Side-chain substitutions in a minibinder against a CRAL-TRIO domain protein

The target is a CRAL-TRIO domain-containing protein from a Flavobacteriales bacterium, possibly one domain of the full protein. Its site is a mostly helical, largely hydrophobic surface, faced by two helices of a 64-residue minibinder.

Target sequence: MCQICFDEPGSHSFYFLKNENDVNYYYTCPAMASKYWDTEGIINHYEEILDLNGDKPWIWVFDSKDFGLKHSLQTGVAFGILQILKDKYGKHLNEIQIINPSIYIKSMYTVIYPFLTEELIDIIKWVY

Starting binder: HETPEELFKRAFGIFIKLLGEAAKKLKVAKKAGTLEEVAKLLRAEITKASFQLADEYAEWEKQQ

Here is the predicted structure of the unmutated complex.
């Protein structure tokens, strides 16, 4: 359980959405997170949630609604999450659905692209 | 004053320049077997630039 979100709901935006056809769906919307600057806290929150997922197949719904310049400047968050996916949690990640994309999330993707594995690149789906 | 759009264009220009150098260094590091170490340093360099630009954004917000 993320203690920061327990004390202040909505601090980090990453939570279980649904299970459908035996696949767990998790949702994030960075613009809805009141503490998107909290790099270490966000990464710990991801780890806690994904530890509960275990070996179940999962899909990451990344909602880019209102994702702006200030979110695109949080490359520490992006790199930190990518590292834990590479190290531990990406094995059963079936798909990353980037919904409502704009130039800001596209720009962040361009910045992180050289550091993505082929496996992660292949599972990213852009939903316009 | 610099507009949010002008700040975005400047920030992206800085990132593109850093990415051009990073791509070259990562290619050399892959051949040399030092990819993870070099990638870690490059990610830190990009994040340092992002932190500096985030400070500029915060200062811009205060002036609005």
């Amino acid at each position: 359980m993320c203690q920061i979100c327990f004390d202040e709901p909505g601090s980090h935006s990453f939570y279980f959405l649904k299970n459908e056809n035996d696949v767990n769906y998790y949702y994030t919307c960075p613009a809805m997170a009141s503490k998107y600057w909290d790099t270490e806290g966000i990464i710990n929150h991801y780890e806690e949630i994904l530890d509960l997922n275990g070996d179940k197949p999962w899909i990451w719904v990344f909602d880019s609604k209102d994702f702006g310049l200030k979110h695109s400047l949080q490359t520490g968050v992006a790199f930190g999450i990518l590292q834990i996916l590479k190290d531990k949690y990406g094995k059963h990640l079936n798909e990353i659905q980037i919904i409502n994309p704009s130039i800001y999330i596209k720009s962040m993707y361009t910045v992180i692209y050289p550091f993505l594995t082929e496996e992660l690149i292949d599972i990213i789906k852009w939903v316009y | 004053h610099e507009t949010p759009e002008e700040l975005f264009k400047r920030a992206f220009g800085i990132f593109i320049k850093l990415l051009g150098e990073a791509a070259k260094k990562l290619k050399v590091a892959k051949k040399a077997g030092t990819l993870e170490e070099v990638a870690k340093l490059l990610r830190a360099e990009i994040t340092k630039a992002s932190f500096q630009l985030a400070d500029e954004y915060a200062e811009w917000e205060k002036q609005q």

Binder helix 1 lies along target I103, Y104, S107, T110, V111 and P114, while helix 2 covers target K70, T75, F79, Q83, K86 and F115. Both reach target L69 and L73. All structures and binding outcomes here are computed predictions, not laboratory measurements. Each variant is built from and compared with the current lead, initially the starting binder.

1. Q: Binder Y57, in helix 2, rests against target L69 and K70. What does Y to F at position 57 do?
A: The variant scores far below the current lead and cannot be reliably placed on the target. Only the hydroxyl is removed, so it seems to matter, although the contacts do not show why.

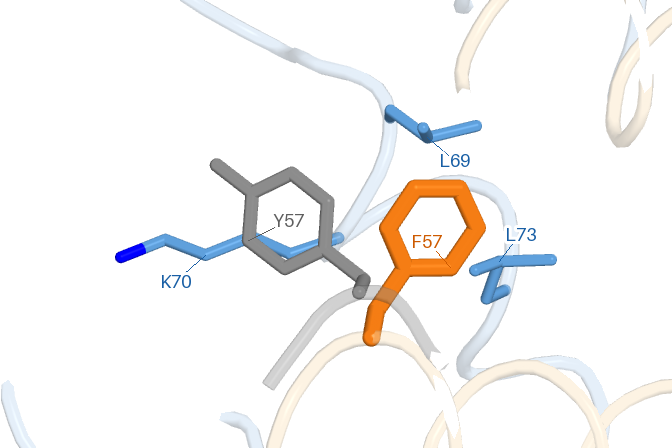
Y to F at position 57, with the old side chain gray, the new one orange and target L69, K70 and L73 blue. These views use one predicted model apiece and draw its polar contacts as dashes; some don't hold up in repeat predictions, and the text doesn't count them.

2. Q: Binder F8 in helix 1 touches target L69, I103, Y104 and S107, and binder L53 in helix 2 touches target L73. What about F to L at position 8 with L to A at position 53?
A: The pair is predicted to be deleterious, and its placement is uncertain. Both substitutions remove hydrophobic surface, so either could be responsible.

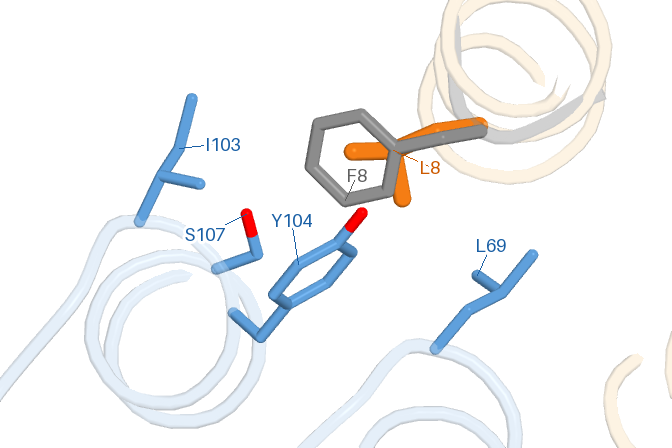
F to L at position 8, with target L69, I103, Y104 and S107.

3. Q: In helix 1, binder F12 meets target S107 and T110, and binder L19 meets target V111 and P114. How do F to Y at position 12 and L to V at position 19 fare?
A: A much weaker binder is expected, with no dependable binding geometry. Burying a hydroxyl or putting a beta-branched residue in a helix may be costly, but the effects are not separated.

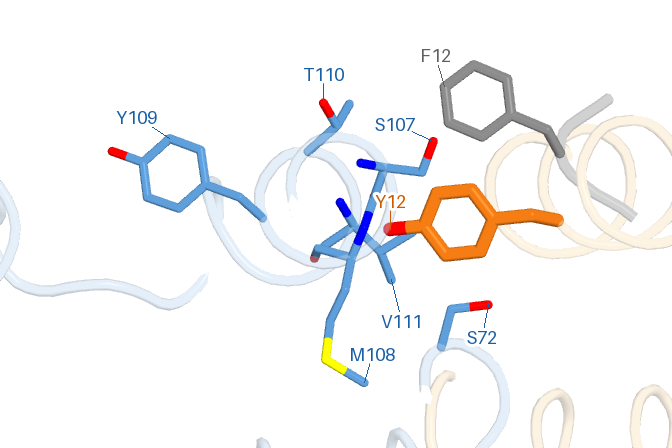
F to Y at position 12, overlaid on the earlier pose, with target S72, S107, M108, T110 and V111.

4. Q: Binder S50, in helix 2, sits against target L73 and hydrogen-bonds to target T75. What follows from S to I at position 50?
A: It is predicted to be strongly deleterious, leaving the complex uncertain. Isoleucine cannot make the side-chain hydrogen bond and probably crowds the spot.

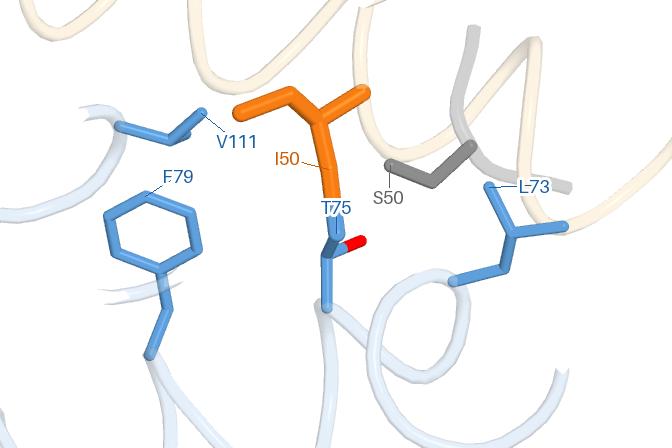
S to I at position 50, with target L73, T75, F79 and V111.

5. Q: Binder L26 in helix 1 grazes target P114 and F115, while binder S50 bonds to target T75. What of L to F at position 26 with S to R at position 50?
A: This variant scores far below the current lead and has no trustworthy placement. Losing the small serine may again be the cause, though the phenylalanine could contribute.

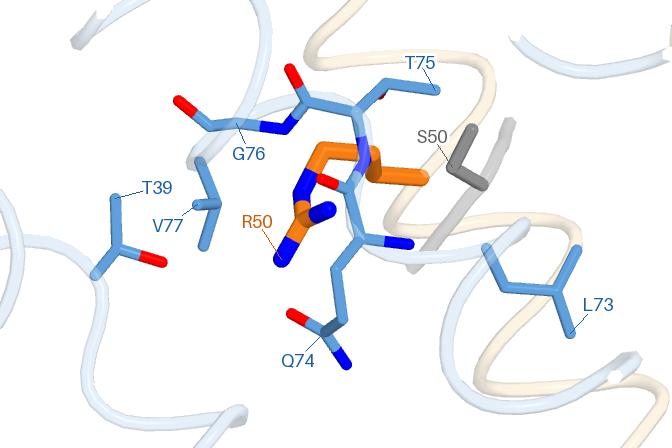
S to R at position 50, overlaid on the earlier pose, with target L73, Q74, T75 and G76.

6. Q: Binder L19 lies against target V111 and P114. What does L to A at position 19 do?
A: The variant is expected to be a much stronger binder and becomes the current lead. A19 retains target V111, while binder I16, A22 and A23 now reach target T110, F115 and P114, respectively. A smaller side chain probably lets helix 1 settle closer.

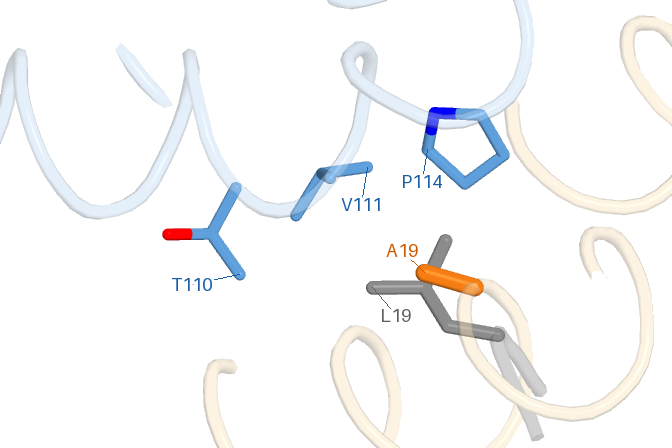
L to A at position 19, with target T110, V111 and P114.

7. Q: Binder A23 in helix 1 touches target P114, and binder I46 in helix 2 nestles among target T75, F79 and F115. What about A to Q at position 23 with I to R at position 46?
A: Together they are predicted to be strongly deleterious, and no reliable arrangement emerges. A charge among aromatic rings is a plausible cause, as is extra bulk at position 23.

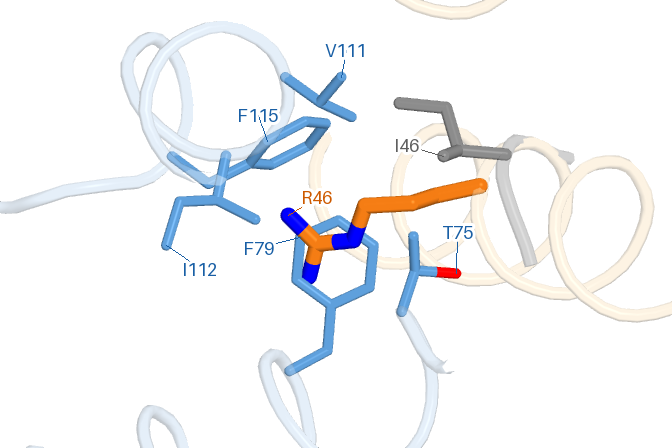
I to R at position 46, overlaid on the earlier pose, with target T75, F79, V111, I112 and F115.

8. Q: Binder L53 leans on target L73. How does L to E at position 53 fare?
A: It scores far below the current lead, with its placement in doubt. A carboxylate likely makes a poor partner for the target's leucine, since burial strips it of water.

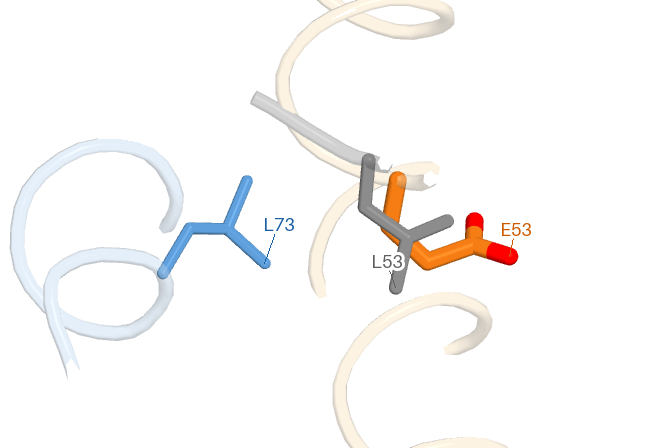
L to E at position 53, overlaid on the earlier pose, with target L73.

9. Q: Binder I16, in helix 1, contacts target T110. What follows from I to F at position 16?
A: The substitution is predicted to be strongly beneficial and is carried forward. F16 spans target S107, T110 and V111, and binder F12 gains target S72, M108 and V111, although binder S50 and A54 lose their packing against target L73. The broad ring seems to seat helix 1 more fully.

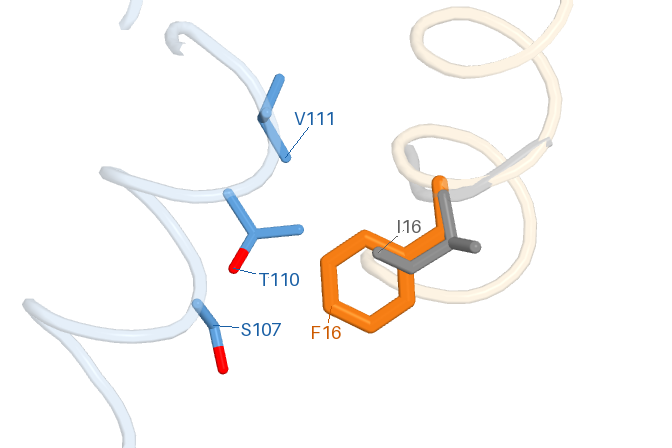
I to F at position 16, with target S107, T110 and V111.

10. Q: Binder F12 now lies among target S72, S107, M108 and V111. What does F to L at position 12 do?
A: A much weaker binder is expected. L12 only brushes target S107, and binder F16 loses that residue, while binder S50 and A54 regain target L73. Leucine is probably too small to fill the ring's space.

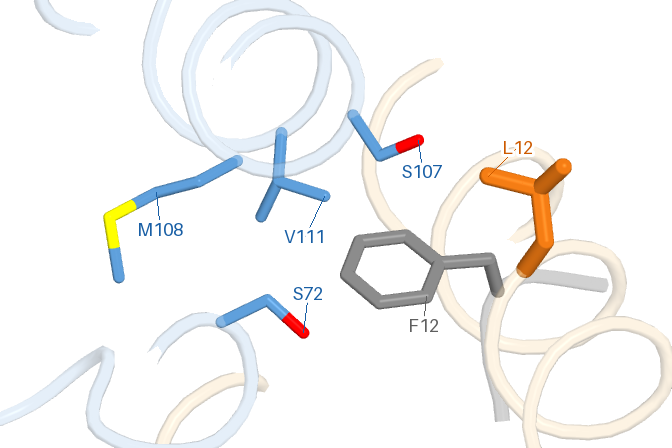
F to L at position 12, with target S72, S107, M108 and V111.

11. Q: Binder A23 touches target P114. What about A to L at position 23?
A: The variant scores far below the current lead. L23 still meets target P114, but binder F12 loses target M108, and a salt bridge between binder E61 and target K70 disappears. The added bulk may shift the whole binder.

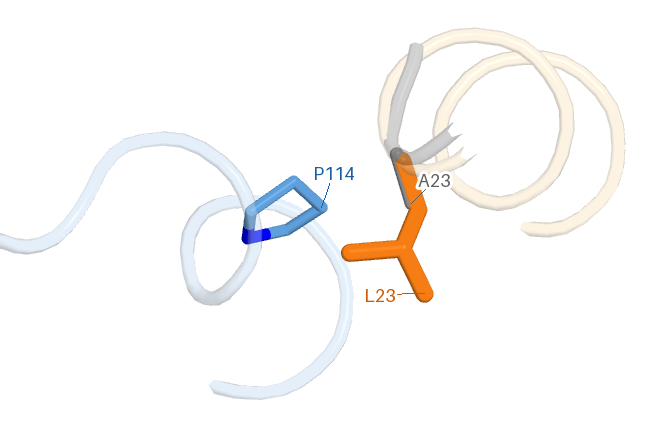
A to L at position 23, with target P114.

12. Q: In helix 2, binder R43 lies across target F79 and F115 and hydrogen-bonds to Q83, while binder S50 bonds to target T75 and the L73 backbone. How do R to M at position 43 and S to P at position 50 fare?
A: They are predicted to be strongly deleterious, with no credible complex. Proline disrupts helices and lacks the hydroxyl, making it the likelier cause, though it is not tested alone.

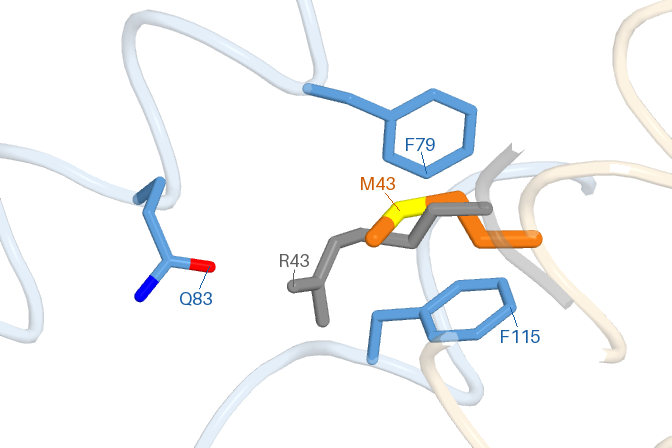
R to M at position 43, with target F79, Q83 and F115.

13. Q: In helix 1, binder P4 skims target L69, and binder F15 contacts target L73 and V111. What of P to E at position 4 with F to L at position 15?
A: The variant scores above the current lead and replaces it. E4 lightly touches target L69 and Y104, and L15 keeps target V111. Binder F12 trades target M108 for L69 and L73, binder S50 regains its packing against L73, and the binder's E61 salt bridge is lost. Leucine may make room for F12, but neither substitution can be credited alone.

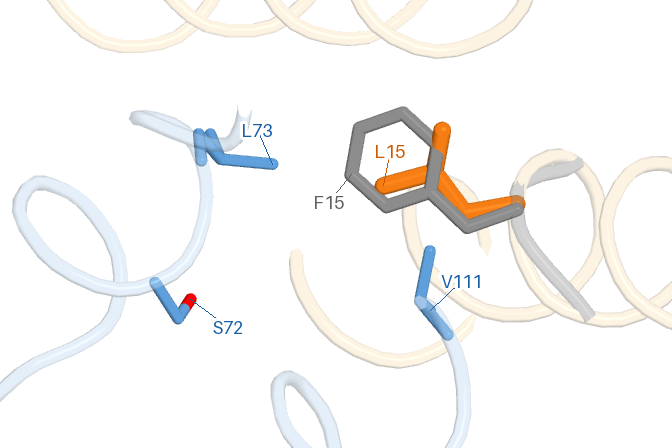
F to L at position 15, with target S72, L73 and V111.

14. Q: Binder L7 in helix 1 touches target L69, and binder E36 in helix 2 forms a salt bridge with target K86. What follows from L to F at position 7 with E to W at position 36?
A: The pair is predicted to be neutral and is not kept. F7 retains target L69, while W36 finds no lasting partner. Binder A54 gains target L73, and binder F12 loses target L69. The salt bridge appears dispensable, unless the effects cancel.

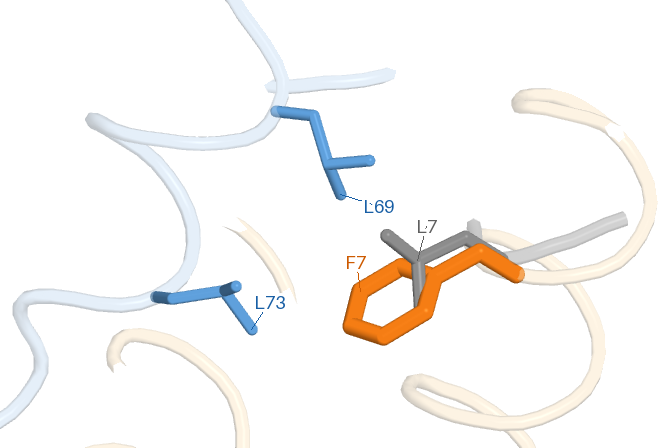
L to F at position 7, with target L69 and L73.

15. Q: Binder A54, in helix 2, makes glancing contact with target L73 and Q74. What does A to H at position 54 do?
A: It scores about level with the current lead, which stays. H54 meets target K70 and L73 and hydrogen-bonds to Q74 in a target loop, while binder F12 regains target M108. The cost of desolvating histidine may offset these gains.

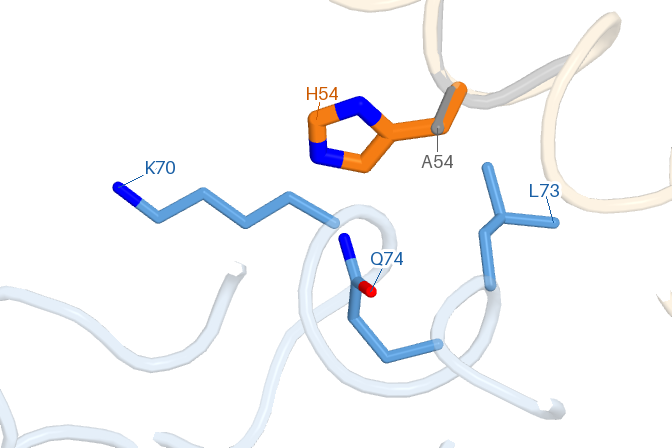
A to H at position 54, with target K70, L73 and Q74.

16. Q: Binder L42, in helix 2, rests on target F115. How does L to S at position 42 fare?
A: Predicted binding is about the same, so leucine remains. Serine still touches target F115, which other binder residues probably cover well enough.

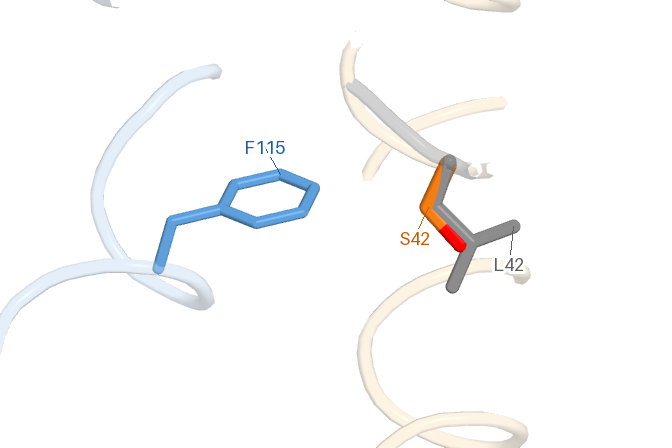
L to S at position 42, with target F115.

17. Q: Binder F16 covers target S107, T110 and V111. What about F to Y at position 16?
A: The substitution is predicted to be neutral and is not carried forward. Y16 keeps those contacts and adds a hydrogen bond to target S107, suggesting that the ring supplies most of the benefit.

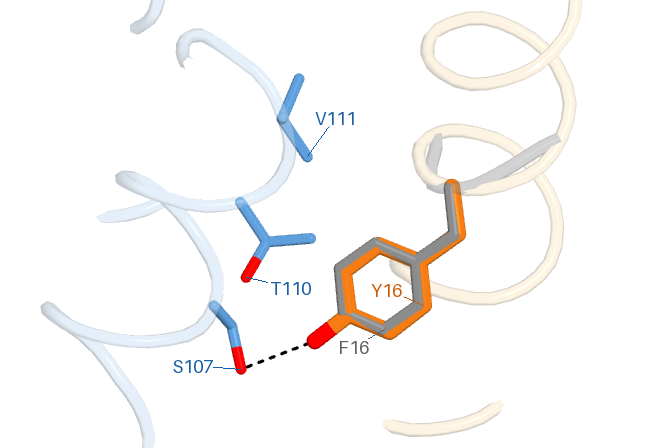
F to Y at position 16, with target S107, T110 and V111.

18. Q: Binder R43 contacts target F79, Q83 and F115. What follows from R to Q at position 43?
A: The variant scores about even with the current lead and is not kept. Q43 holds both target rings, but the hydrogen bond to target Q83 goes, as does the salt bridge from binder E36 to target K86. Packing seems to matter more here than charge.

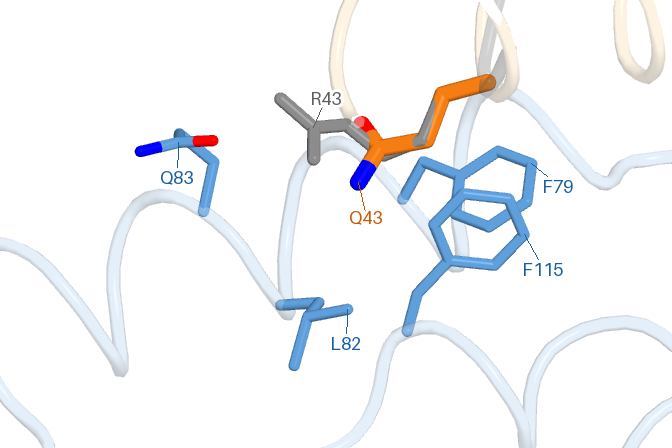
R to Q at position 43, with target F79, L82, Q83 and F115.

The best design is variant 13, carrying P to E at position 4, F to L at position 15, I to F at position 16 and L to A at position 19. It scores far above the starting binder, and its interface is predicted with confidence.

Final binder: HETEEELFKRAFGILFKLAGEAAKKLKVAKKAGTLEEVAKLLRAEITKASFQLADEYAEWEKQQ

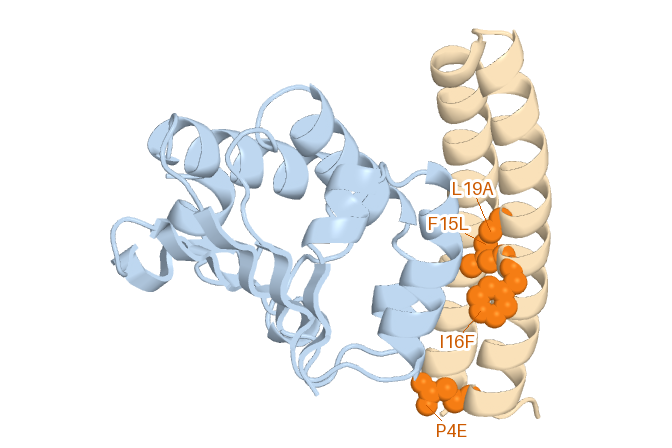
The final complex, with the target pale blue, the binder pale orange and side chains that differ from the start as orange spheres.

In binder helix 1, the predictions favor phenylalanine at position 12 and an aromatic ring at 16, against target S107 and V111, followed by small alanines at 19 and 23 beside target V111 and P114. Binder F8, and E4 with L15, are supported only by paired substitutions.

In helix 2, they favor serine at position 50 for bonding to target T75, leucine at 53 against target L73, and tyrosine at 57 against target L69 and K70. A hydrophobic residue at 46 probably helps too. Binder positions 7, 36, 42, 43 and 54 tolerate some change, and extra hydrogen bonds at 16 or 54 bring no predicted gain. The predictions disfavor bulk at 19, 23 or 50, a smaller side chain at 12, a negative charge at 53 and loss of the hydroxyl at 57.